Target, a protein tyrosine phosphatase: MYSVMFVCHGNICRSPMAEFIFRDAVKKAGRTGEFFVASSAVSDEEIFGGVGNPVYPPARAVLKAHGISCEGKRAALLRFSDAEKYDLFACMDESNLRSAKRILGAAGAEKCKKLLSFAGGGDVSDPWYTRDFERAYEDICRGIEGLLKTL

Starting minibinder, 90 residues: VTAEELLEPNVTPEEEEFQLAFFRLALRLTAGEPDASDVERLRAAFDDDDVIYYVGIVYKKAKRHRDRGDERYERLAALAQLVYAWVRSQ

The two are predicted to dock like this:
Amino acid sequence: MYSVMFVCHGNICRSPMAEFIFRDAVKKAGRTGEFFVASSAVSDEEIFGGVGNPVYPPARAVLKAHGISCEGKRAALLRFSDAEKYDLFACMDESNLRSAKRILGAAGAEKCKKLLSFAGGGDVSDPWYTRDFERAYEDICRGIEGLLKTL
Amino acid sequence: VTAEELLEPNVTPEEEEFQLAFFRLALRLTAGEPDASDVERLRAAFDDDDVIYYVGIVYKKAKRHRDRGDERYERLAALAQLVYAWVRSQ
């Protein structure tokens, strides 16, 4: 079983989108039993009173428009102890990559890559600021398609 | 405190209308001290994920106004804490 952790800043937009797009893609390919998938944040800013926020409503809406449910997902913080539990930390942008490497330590840092390194390079832009959730969806799909070809 | 003061910046008109509906209800429920039945009133009007997300906005703004002694922000923060207590009890 190959374990993938998707990582972004707050774990309410890009990385939960990636988690559920990946889960949907492996299901459609008949490969569900081959993978374990999760997502987490490099910052605790979306966790209040010990309760992680759900997926950001516009991001949830884009997933729903593509037939993908993210029901029950709550923002979760990336932990040092995750380094030994996962095979890949797929980060959305350069800032996420740097932060994930710092959190995970040397062994975990070896497992960190940008998602779009599997699709020609670049960053998944933060739709929190761009307001373009469909573009984020499309970029994440490209990265996940490229990633799955290597697995 | 008004619903407009609670709005997130840079949202679409549709997102703004949704937020105003939520914040207007939250303000009605905090005209006095809120209790657990007010969480149920929020849950009757909005999906659980929306309740959790939008009380987070209220909680952040109330935290910023904590040192001013504003009773309306204190009651809004109390409502958010009731929502979080409900979530933790699940």

The site centred on a target loop carrying F48, V51, N53, P54 and Y56, followed by a helix bearing P57 and R60, with W128 and R131 on another loop. The binder faced it mainly with its third and fourth helices.

All structures and outcomes here were predicted by a model, and none was tested experimentally. Each variant was made from, and compared with, the best design so far, called the reference. Mutations always name binder residues.

## Variant 1: E15D/Y53L

Binder E15 formed a salt bridge with target R131, while Y53, in helix 3, lay against target N53, P54, Y56 and P57. The model said E15D/Y53L weakened the interface. It could not place the binder reliably, so the shorter acid, the lost ring or both may have been responsible.

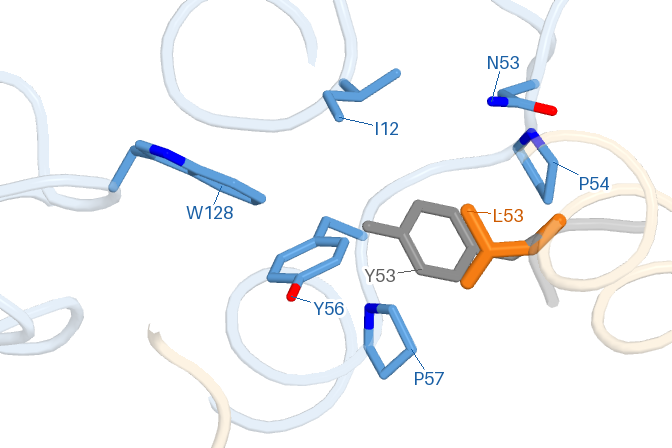
Y53L near target N53, P54, Y56 and P57, with the old side chain gray, the new one orange and target residues blue. These views use one predicted model apiece and draw its polar contacts as dashes; some don't hold up in repeat predictions, and the text doesn't count them.

## Variant 2: I52L/Y53I

Binder I52 rested on target P54, which its neighbour Y53 also touched. With I52L/Y53I, binding was expected to fall sharply, and no dependable bound arrangement emerged. Isoleucine probably could not reproduce the broad face that tyrosine offers to prolines, although I52L may also have contributed.

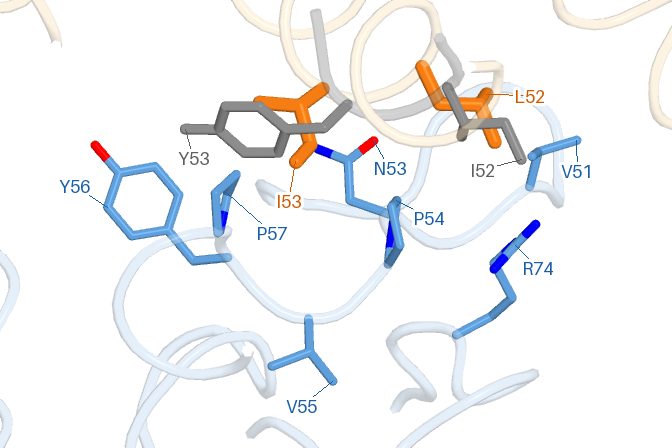
I52L and Y53I beside target N53, P54, Y56 and P57.

## Variant 3: Y54E

Binder Y54, in helix 3, leaned on target P57. Y54E was predicted to leave the binder far less able to bind. Its position became uncertain, plausibly because a charged carboxylate is a poor substitute for an aromatic ring against nonpolar proline.

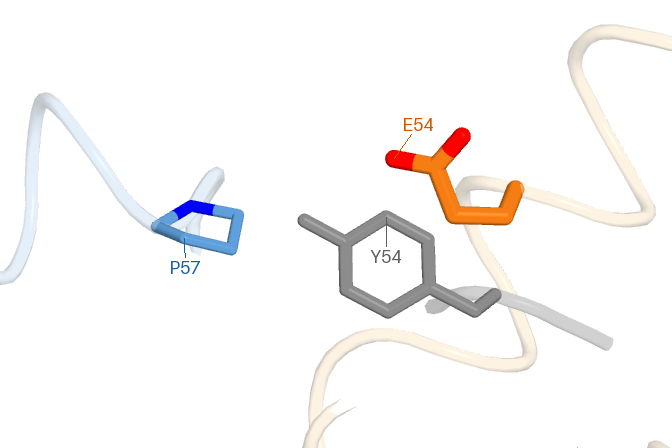
Y54E beside target P57.

## Variant 4: V55I/Q81E

Neither V55 in binder helix 3 nor Q81 in helix 4 touched the target consistently. According to the model, V55I/Q81E strengthened the interface, and this variant became the reference. The new residues made no lasting target contact either, so contacts did not explain the gain.

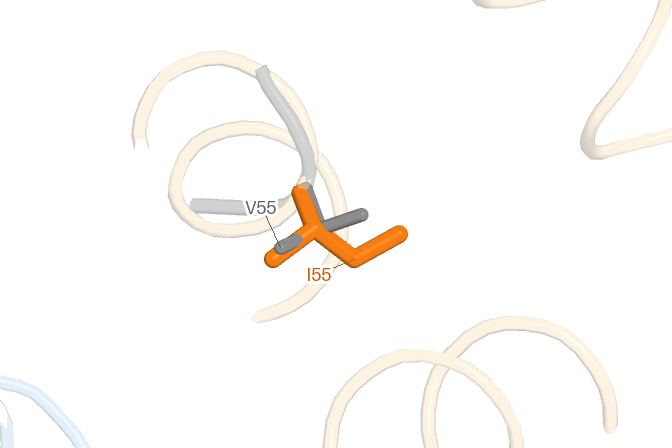
V55I, with no target residue close enough to draw.

## Variant 5: K60N

Binder K60, in helix 3, lay against target F48. With K60N, binding was expected to decrease. Asparagine still touched F48, but lysine's longer hydrocarbon stem may have suited the aromatic ring better than a short polar amide.

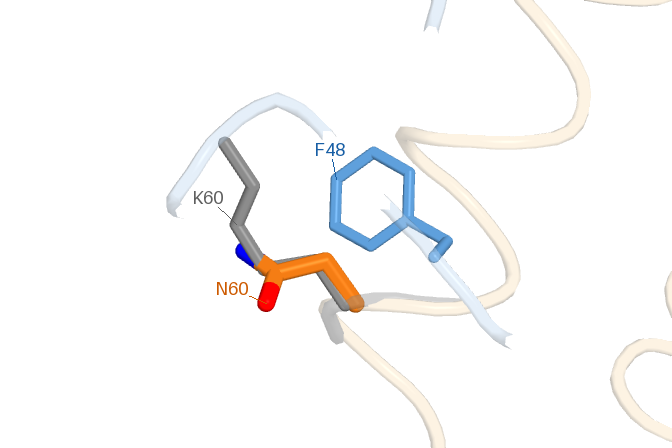
K60N beside target F48.

## Variant 6: E8D/Y53P

Binder loop residue E8 grazed target Y56 and W128, while binder Y53 covered the patch around target P54 and P57. E8D/Y53P was predicted to leave the binder much less able to bind, and no reliable complex was found. Proline removes the aromatic ring and a backbone hydrogen-bond donor used in helices, making it the likelier cause, though it was not tested alone.

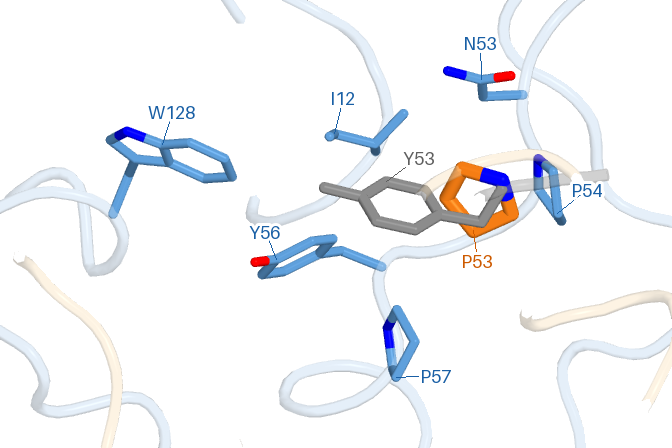
Y53P near target N53, P54, Y56 and P57.

## Variant 7: R88K

Binder R88, in helix 4, donated a hydrogen bond to the backbone of target G49. The model said R88K left the interface about as strong, and the reference was retained. Lysine kept that bond and touched target G50 and V51, suggesting that either long, positive side chain could serve.

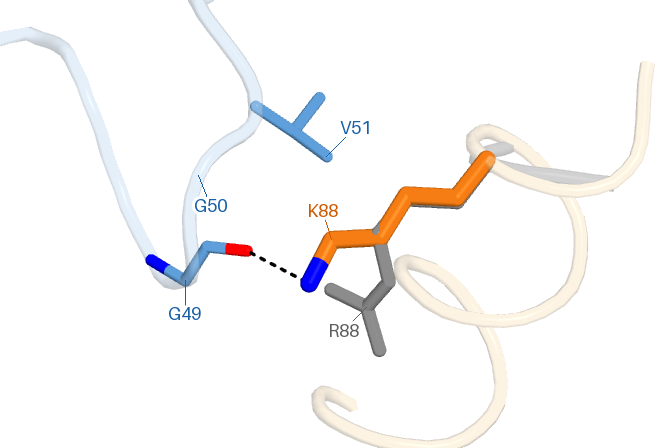
R88K beside target G49, G50 and V51.

## Variant 8: G56S

Binder G56, in helix 3, only brushed target F48. With G56S, binding was expected to increase, and the mutation was carried forward. Serine settled against F48 and formed a hydrogen bond with target N53. Its small side chain probably filled a gap while supplying a polar partner.

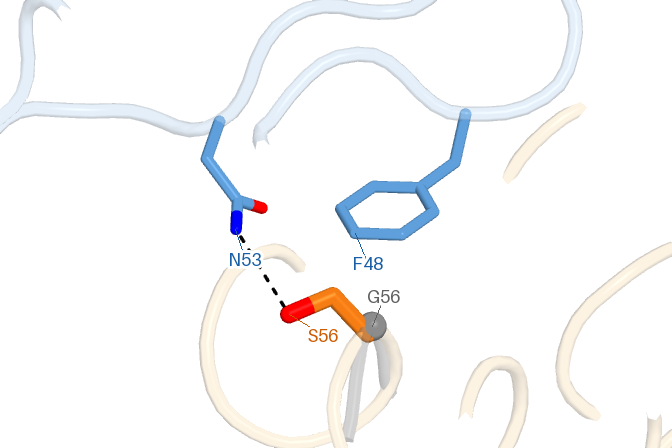
G56S beside target F48 and N53.

## Variant 9: Y84Q

Binder Y84, in helix 4, contacted target F48 and V51. Y84Q was predicted to leave the binder less able to bind. Glutamine only skimmed F48 and lost V51. A new hydrogen bond between binder E8 and target Y56 apparently did not repay the lost nonpolar contact.

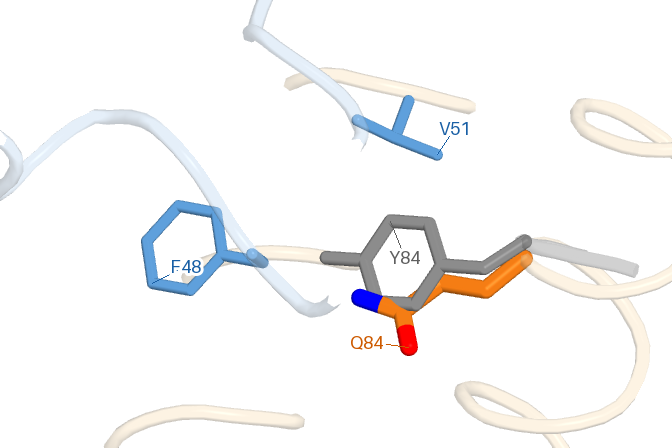
Y84Q near target F48 and V51.

## Variant 10: D50S/I52Y

In binder helix 3, D50 formed a salt bridge with target R60, and I52 touched target P54. The model said D50S/I52Y greatly weakened the interface, and it gave no trustworthy placement. Lost charge pairing, crowding by tyrosine or both could have been the cause.

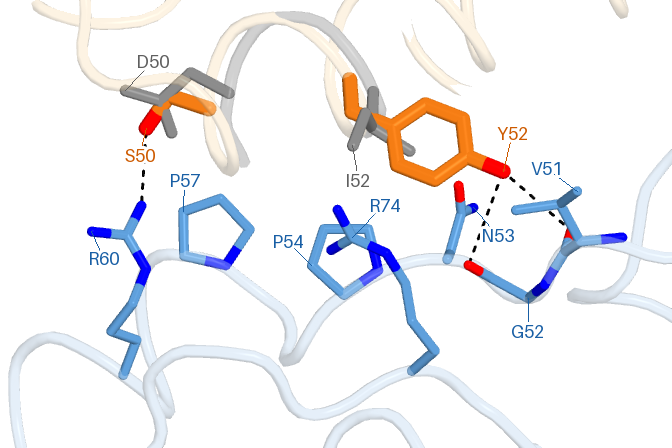
D50S and I52Y near target P54, R60 and R74.

## Variant 11: E8D/I52E

In the current reference, binder E8 rested on target W128 and binder I52 on target P54. With E8D/I52E, binding was expected to drop steeply. The bound geometry was unresolved. Putting a charge against proline may have been costly, but its effect could not be separated from that of E8D.

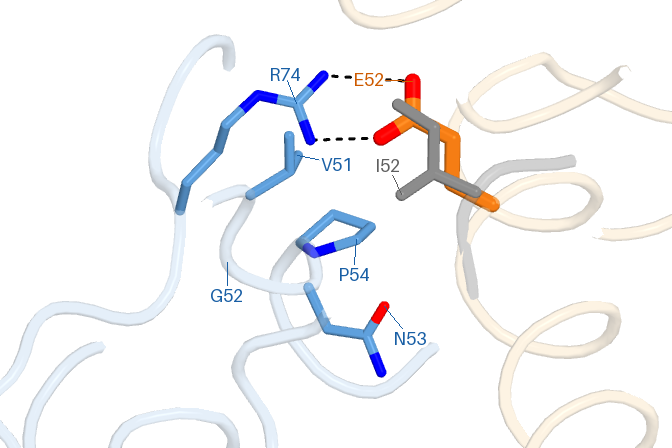
I52E near target V51, P54 and R74.

## Variant 12: V11L/D38S

Binder V11, in a loop, and D38, in helix 2, had no persistent contact with the target. V11L/D38S was predicted to leave the binder better able to bind, and both mutations joined the reference. Neither new residue engaged the target steadily, leaving the improvement unexplained.

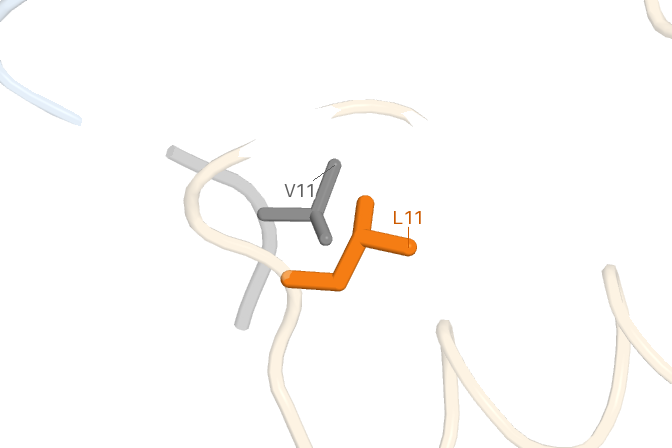
V11L, with no target residue near enough to show.

## Variant 13: Y53F/S56G

Binder Y53 covered target N53, P54, Y56 and P57, while binder S56 met target F48 and N53. In the model, Y53F/S56G weakened the interface severely. Phenylalanine kept the ring's contacts and added target I12, and binder E8 gained a hydrogen bond to target Y56. Glycine, however, lost the bond to N53 and most contact with F48. The loss of serine, of the tyrosine hydroxyl or of both presumably outweighed the additions.

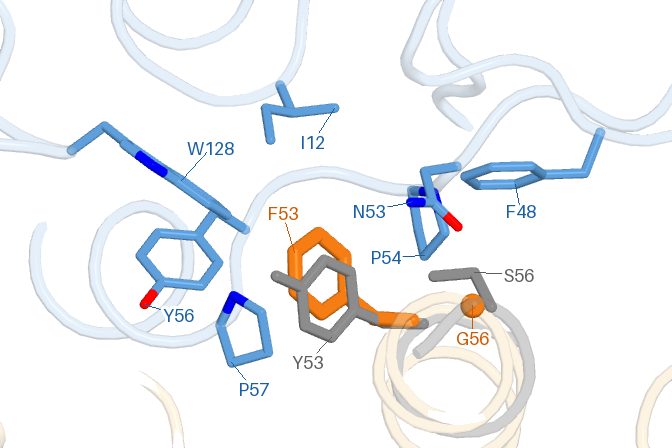
Y53F and S56G near target I12, F48, N53, P54, Y56 and P57.

## Variant 14: N10V/Y84E

Binder loop residue N10 lightly touched target R131, and binder Y84 lay on target F48 and V51. With N10V/Y84E, binding was expected to decrease greatly. Valine contacted R131 and hydrogen-bonded to it through the backbone, whereas glutamate merely grazed F48. As with Y84Q, losing the ring was a likely cause, though N10V was not isolated.

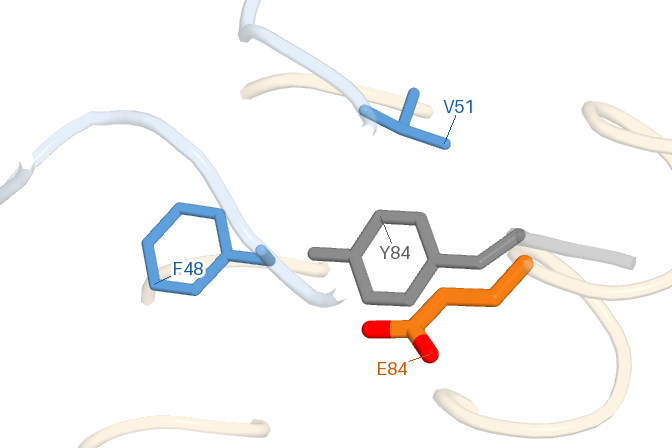
Y84E near target F48 and V51.

## Variant 15: S56G

Binder S56 sat against target F48 and hydrogen-bonded to target N53. S56G alone was predicted to leave the binder less able to bind. Glycine lost the bond and scarcely reached F48, mirroring variant 8. The decline was smaller than for Y53F/S56G, which suggested that the hydroxyl of binder Y53 also mattered.

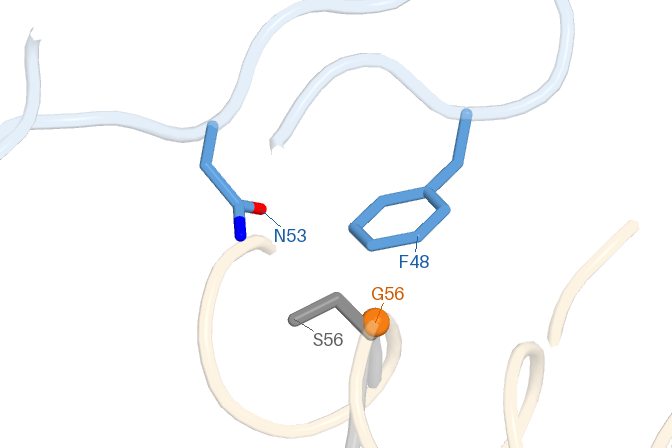
S56G beside target F48 and N53.

## Variant 16: E8D/I52F

Binder E8 brushed target Y56 and W128, and binder I52 rested on target P54. The model said E8D/I52F weakened the interface greatly. Aspartate hydrogen-bonded to Y56 and lay against W128, while phenylalanine reached target V51, G52, N53, P54 and R74. Meanwhile, binder Y84 and V87 lost target V51, and binder R88 lost its bond to target G49. The larger ring may have gained local contacts at the price of displacing helix 4, although E8D could have played a part.

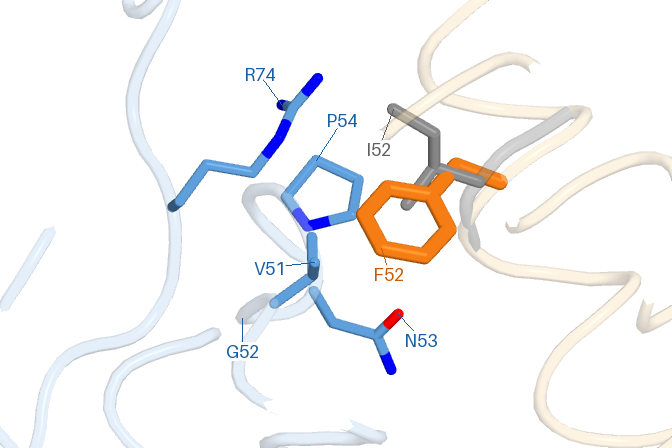
I52F near target V51, G52, N53, P54 and R74.

## The resulting design

The best design overall was variant 12: VTAEELLEPNLTPEEEEFQLAFFRLALRLTAGEPDASSVERLRAAFDDDDVIYYISIVYKKAKRHRDRGDERYERLAALAELVYAWVRSQ

It carried V11L/D38S/V55I/G56S/Q81E and was predicted to bind far better than the start, with a confidently modelled interface. Among the mutated residues, only S56 contacted the target steadily.

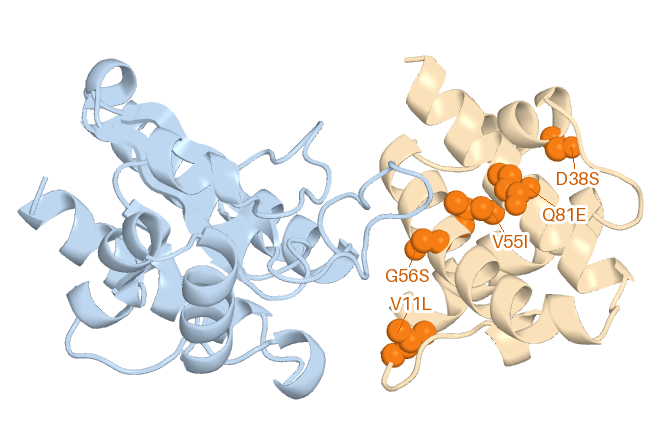
The whole final complex, with the target pale blue, the binder pale orange and side chains that differ from the start as orange spheres.

## What this target wanted

The predictions favored a binder whose helix 3 covered the target's prolines, with tyrosines at 53 and 54 and isoleucine at 52. Every variant that altered 52 or 53 fared worse, although each carried a second mutation. Around target F48 and V51, they favored a small hydrogen-bonding serine at binder position 56, a long lysine at 60 and an aromatic ring at 84. Binder Y59 and V87 also contacted this patch but were never varied. Either arginine or lysine at 88 reached the target backbone.

Acidic binder residues met the target's arginines in the final model: E15 paired with R131, D49 with R60 and R74, and D50 with R60. The predictions argued against polar or charged replacements for binder Y54 and Y84 and against glycine at 56. Less certainly, they argued against proline at 53 and extra bulk or charge at 52.